Client: How can a binder grip exposed strands where greasy side chains sit among acids and bases? My target is a dinitrogenase iron-molybdenum cofactor biosynthesis domain-containing protein from Psychromonas.

Target sequence: MSYVIALTGGKLAPRFSKAEIFEFYNTQKRKIAVYKNPALDVSGCAGKRLLVNLLIERQCKTVIVRKIGENTLAKLLQASIQVQQGNTRHNIDQLLDDAILETNLLTDASQGVPKKCNGHTEHKGCKGHAG

Starting nanobody: QVQLQESGGGLVQAGGSLRLSCTASGRISSDYSMGWFRQAPGKEREFVATVILEFGSTDYADSVKGRFTISRDNAKNTVYLQMNSLKPEDTAVYYCAATRLGPSYFVPNADYWGQGTQVTVSS

Structure prediction before any mutation:
């Protein structure tokens, strides 16, 4: 089981799906893997699906995010992945401590950022949500 | 095929500085890191420093933090290791390595290795 941090420029990424890399930590807070965000090279819902699948395949216990979309949050929660909201001013060690202590878990998809649509869409994206 | 070539090794007094260079002879994908491992006689090869080529994010062994700096020049397919405040314990053959991101990021089992360059720090 691992704790995963979404990072841009060495700091907690402002948006989960736009992070540069994901760093994986074991329960002793040692870094055990680093992956490039697969959503950076694959646009839209397909890219986000690859990102969610990465976390599932690598047995992520908790992912640490600043902002995350409602649809992506729903998928993570449905996969029994905990989502900890972190503070961009905190360093890696503090972010991991807070996640281990479960100080700010997002437990419902409505806590994510709503997907923005033009307001008149009947069309569903890959996640089936109107925005 | 990618080949890695180190340069810049040599003999230096304790407290001195040295800069190593490593140039790749082919294109390395941007999802690679490049970095340095070292091996002293009778010891296992150990991680020193790495940089992610696409983003410039760096990582260092605890024993070299604050003394060594890794940098990259993607246009020249080159990474540099600036070694300051050198100690006799830094004496080793330094190997350039290129490793795809993933669980093997920090292990001495890279996809590509250089031939090594000797660094000797005299007391």
């Amino acid at each position: 089981m691992s704790y995963v941090i979404a990072l841009t420029g060495g700091k907690l990424a402002p948006r989960f799906s736009k992070a540069e890399i994901f760093e994986f930590y074991n329960t002793q807070k040692r870094k055990i893997a680093v992956y490039k965000n697969p959503a950076l090279d694959v646009s839209g819902c397909a890219g986000k699906r690859l990102l969610v699948n990465l976390l599932i395949e690598r047995q992520c216990k908790t992912v640490i995010v600043r902002k995350i979309g409602e649809n992506t949050l729903a998928k993570l929660l449905q996969a029994s992945i905990q989502v900890q909201q972190g503070n961009t001013r905190h360093n890696i060690d503090q972010l991991l401590d807070d996640a281990i202590l479960e100080t700010n878990l997002l437990t419902d998809a409505s806590q994510g950022v709503p997907k923005k649509c033009n307001g008149h869409t009947e069309h569903k994206g890959c996640k089936g949500h109107a925005g | 095929q990618v080949q890695l070539q180190e340069s810049g090794g040599g003999l230096v007094q304790a407290g001195g500085s040295l800069r190593l260079s490593c140039t790749a002879s082919g294109r390395i994908s941007s999802d690679y890191s490049m970095g340095w491992f070292r091996q002293a006689p009778g010891k296992e090869r150990e991680f020193v420093a790495t940089v992610i080529l696409e983003f410039g994010s760096t990582d260092y062994a605890d024993s070299v933090k604050g003394r060594f700096t890794i940098s990259r020049d993607n246009a020249k397919n080159t990474v540099y290791l600036q070694m300051n405040s050198l100690k006799p314990e830094d004496t080793a053959v330094y190997y350039c390595a290129a490793t795809r991101l993933g669980p093997s990021y920090f292990v001495p089992n890279a996809d590509y290795w250089g031939q090594g360059t000797q660094v000797t720090v005299s007391s």

Consultant: It must cover the hydrophobic groups while satisfying their polar neighbors. All structures and binding effects here are computed, not measured. Numbering is sequential along each chain.

Client: The first step is nanobody I52→T, F55→K, S57→N and G102→F.

Consultant: Predicted affinity falls sharply, and no reliable pose emerges. In CDR2, I52 and F55 originally cover target I21, so polar replacements may weaken that patch.

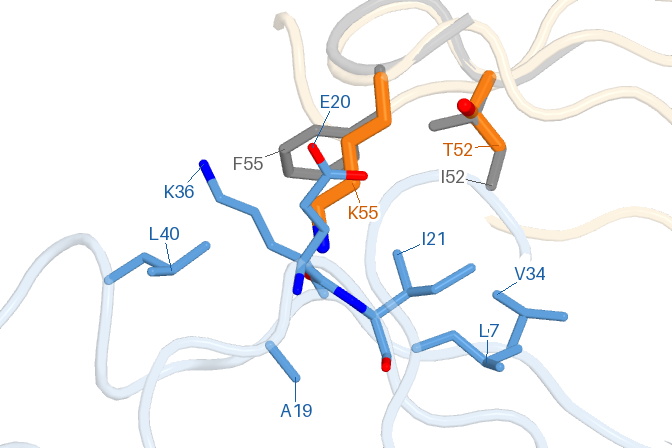
F55→K and I52→T overlaid on the earlier pose near target I21 and K36, with old side chains gray, new ones orange and target residues blue. In every panel, a dashed line is a polar contact in that particular model; the description keeps to bonds found in a majority of the models.

Client: What about S57→Y with P103→I?

Consultant: This is predicted to bind far better and becomes the working design. S57 has no steady contact, whereas tyrosine lies against target I21, E23 and V34 and hydrogen-bonds to E23 and K31. In CDR3, I103 trades proline's contact with target Y35 for light brushes nearby. Tyrosine's mixed chemistry plausibly suits this surface, though neither edit is isolated.

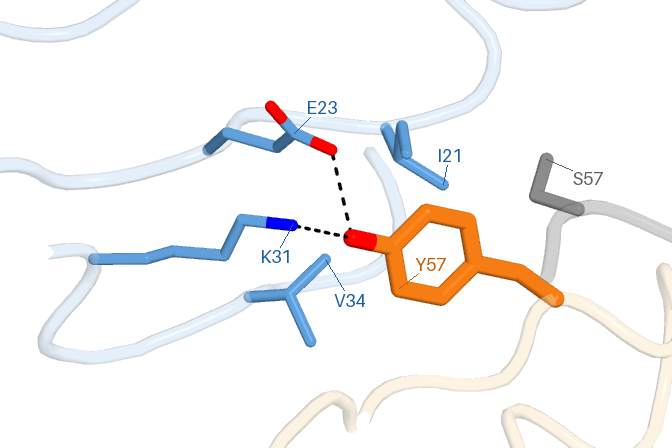
S57→Y beside target I21, E23, K31 and V34.

Client: And D31→S with D59→E?

Consultant: Expect a much weaker binder. S31 removes a like charge near target D41, and E59 keeps the salt bridge to target K31, so those contacts don't explain it. Elsewhere, nanobody F55 leaves target I21.

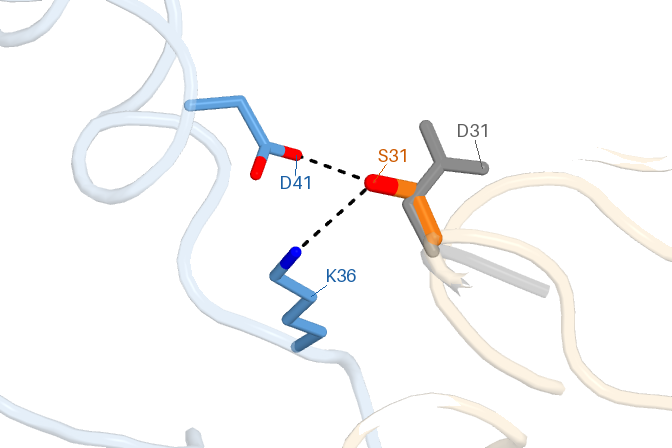
D31→S near target K36 and D41.

Client: Suppose D31→Y and Y57→I?

Consultant: The pair is predicted to be very harmful, leaving the pose uncertain. Isoleucine cannot make Y57's hydrogen bonds, which may contribute.

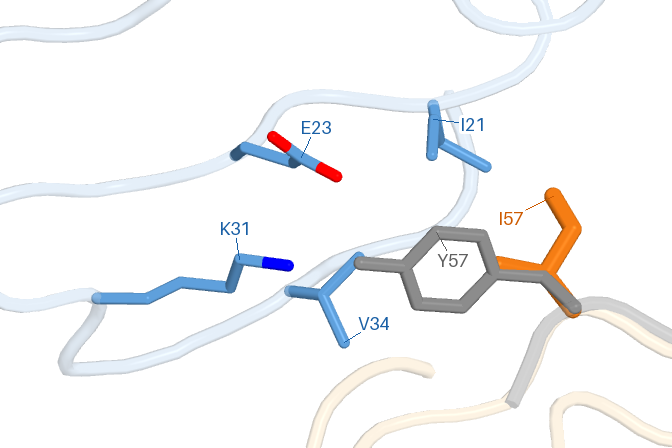
Y57→I overlaid on the earlier pose near target E23 and K31.

Client: How about F55→L, Y57→M, Y105→L and F106→Y?

Consultant: Predicted affinity drops steeply, with no dependable pose. Three rings disappear, including Y105's along target K31 through V34. Aliphatic replacements may cover these strands less well.

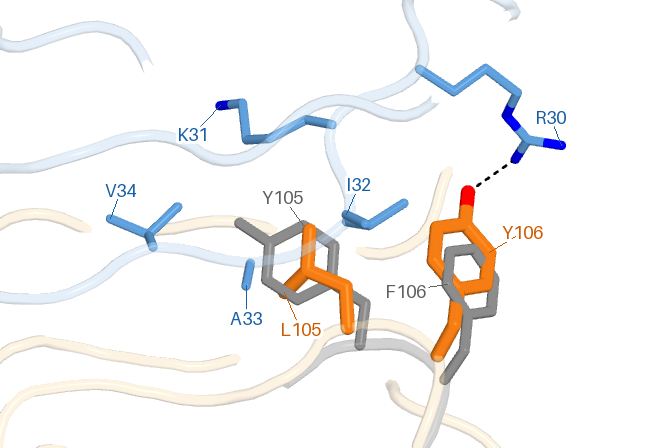
Y105→L and F106→Y by target R30 through V34.

Client: What of F55→Y, Y57→F, L101→F and I103→F?

Consultant: They are computed to be strongly unfavorable. Of F55's target partners E20, I21, K36 and L40, tyrosine keeps only I21. F57 keeps only V34 and loses the hydrogen bonds, suggesting that a ring alone is insufficient there.

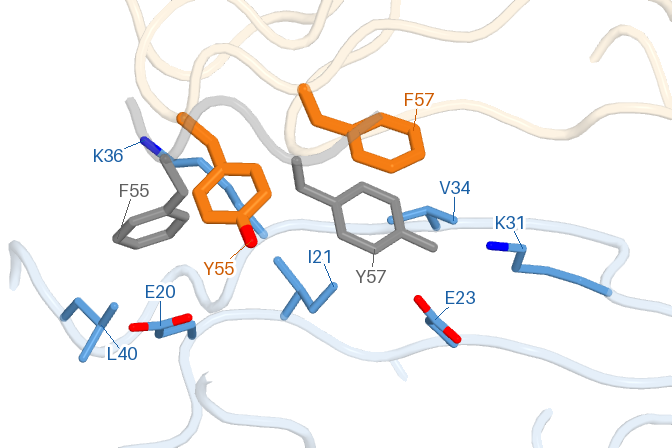
F55→Y and Y57→F near target I21, E23 and V34.

Client: Next, T50→V, L101→F, Y105→T and F106→I?

Consultant: That variant is predicted to bind far worse. V50 and F101 preserve the old contacts. T105 hydrogen-bonds to the target backbone but gives up packing on K31, A33 and V34, while I106 leaves target R30. Reduced coverage may be the cost.

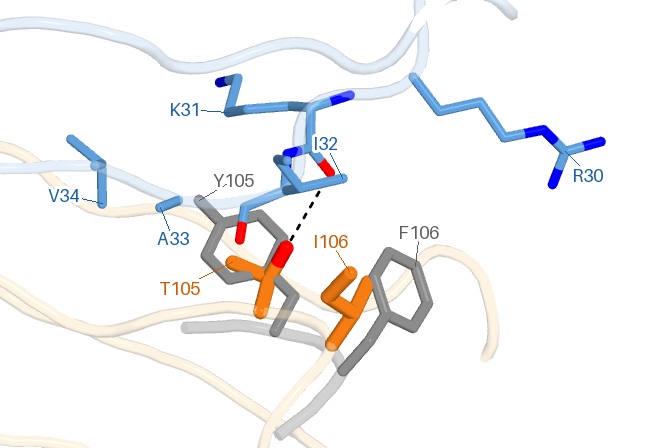
Y105→T and F106→I along target R30 through V34.

Client: Consider D31→S, I52→N, F55→M and L101→F.

Consultant: A much weaker binder is expected, and its placement is unresolved. I52 covers target V34 in the working design, a job polar asparagine may do poorly, and F55's ring goes too.

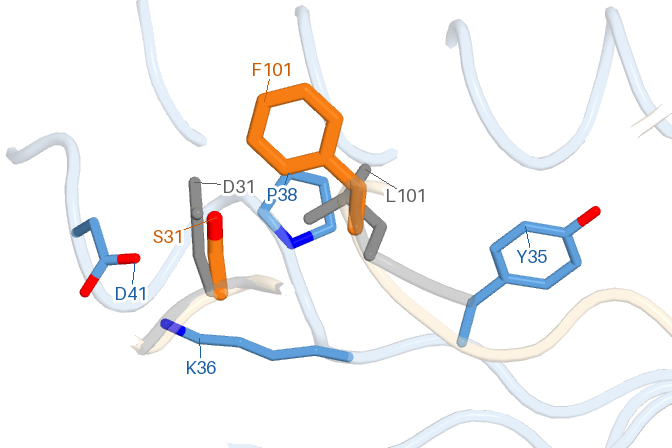
L101→F and D31→S overlaid on the earlier pose near target K36, P38 and D41.

Client: What happens with Y32→F, D59→Y, S104→D and F106→Y?

Consultant: Predicted affinity rises, making this the working design. Y59 gives up the salt bridge to target K31 but packs against E23, K31 and V34. It takes over the hydrogen bond to E23 from Y57, which now bonds to target E20 and the G9 backbone. D104 keeps serine's hydrogen bond to target Y35 and adds a salt bridge to R58. F32 makes no steady contact, and Y106 keeps only target I32. Positions 59 and 104 are plausible contributors, but the credit cannot be divided.

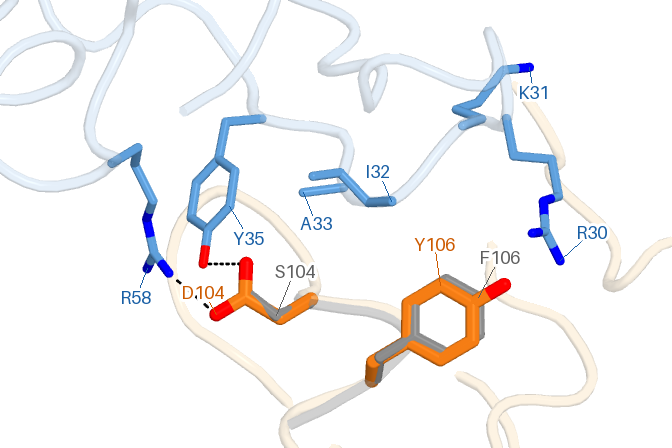
S104→D and F106→Y near target I32, Y35 and R58.

Client: Now G102→R with Y106→F?

Consultant: This step is computed to be highly unfavorable. Glycine only grazes the target, while arginine rests on Y35 and brings positive charge near R58, which may repel it. Nanobody D104 also loses its hydrogen bond to Y35. F106 still contacts target I32.

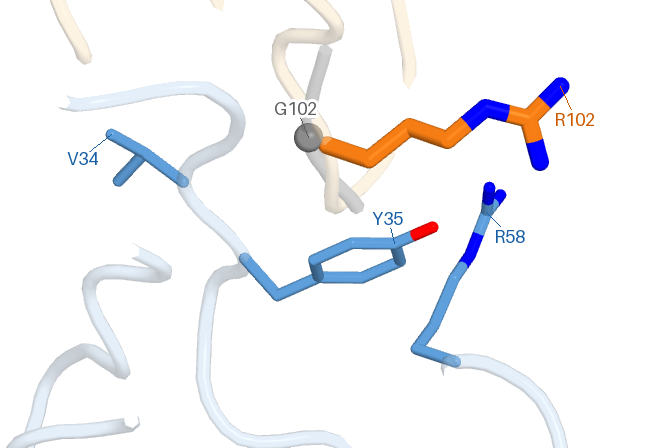
G102→R near target V34, Y35 and R58.

Client: And Y57→S with I103→V?

Consultant: It is predicted to bind much worse, without a trustworthy pose. Serine is probably too short to replace tyrosine's packing and hydrogen bonds.

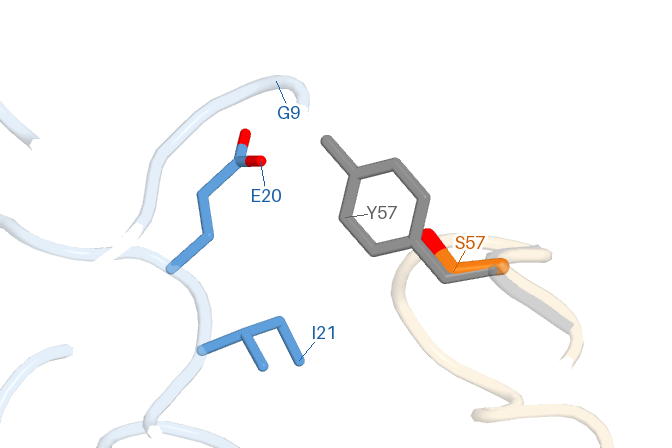
Y57→S overlaid on the earlier pose near target G9, E20 and I21.

Client: What about Y57→D with Y106→F?

Consultant: Predicted affinity falls. D57 still touches target I21 but loses the hydrogen bonds to G9 and E20. F106 keeps its contact, which points toward position 57 without proving it.

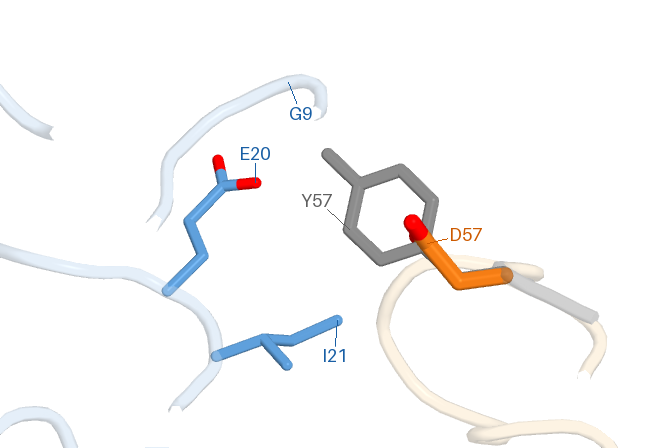
Y57→D beside target G9, E20 and I21.

Client: Take I103→R and Y105→H.

Consultant: Together they are predicted to be very harmful. Neither new residue holds steady contact, and the backbone hydrogen bonds from nanobody 101, 103 and 105 to target K36, V34 and I32 vanish. CDR3 appears to slip from its pairing with that strand.

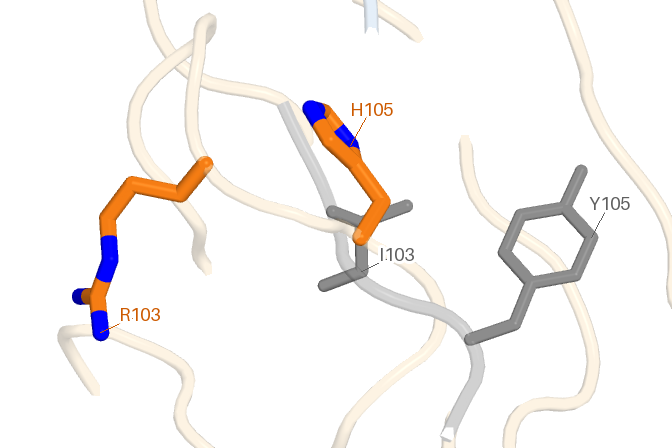
I103→R and Y105→H, with the old binder overlaid on the new pose.

Client: How do F55→L, G102→L, D104→T and Y106→N fare?

Consultant: The result is expected to be a far weaker binder. L55 retains only target E20, T104 loses Y35 and R58, and N106 merely skims I32. L102 packs against target Y35, apparently without compensating.

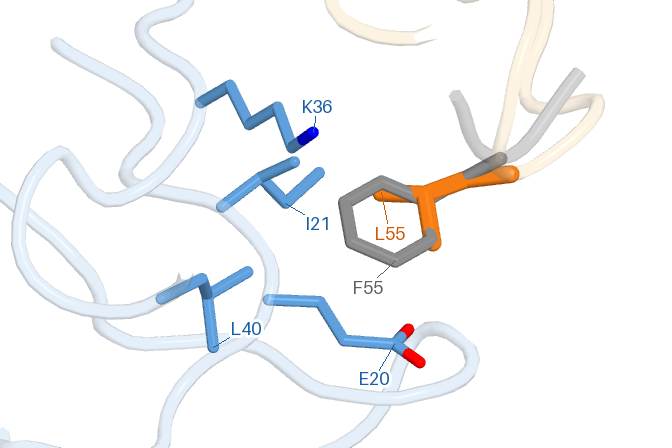
F55→L near target E20, I21, K36 and L40.

Client: What about Y59→D, I103→V, D104→S and Y105→F?

Consultant: Predicted affinity falls heavily, and no convincing pose remains. The edits remove Y59's ring and D104's charge, perhaps undoing the contacts with target E23 and R58.

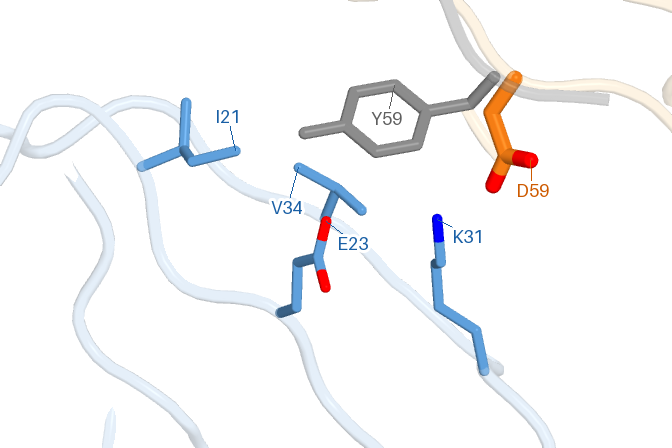
Y59→D near target E23, K31 and V34.

Client: Which design is best overall?

Consultant: The one carrying Y32→F, S57→Y, D59→Y, P103→I, S104→D and F106→Y. It has a confidently modelled interface and is predicted to bind far better than the start.

Final sequence: QVQLQESGGGLVQAGGSLRLSCTASGRISSDFSMGWFRQAPGKEREFVATVILEFGYTYYADSVKGRFTISRDNAKNTVYLQMNSLKPEDTAVYYCAATRLGIDYYVPNADYWGQGTQVTVSS

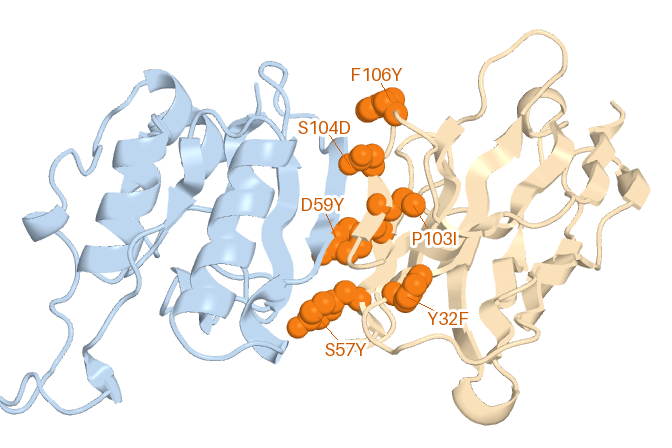
The final complex, with the target pale blue, the binder pale orange and changed side chains as orange spheres.

Client: So what does this target want?

Consultant: The predictions favor hydrophobic I52 and F55 over target I21, with tyrosines at binder positions 57 and 59 that both pack and hydrogen-bond to target E20 and E23. In CDR3, they favor L101, I103 and Y105 pairing backbones with the target strand, Y105's ring covering it, and an acid at 104 facing target R58. They argue against shrinking the rings at 55, 57 and 105, removing the hydroxyl at 57, or placing bulk or positive charge at 102. Every step combines edits, so each preference is an inference.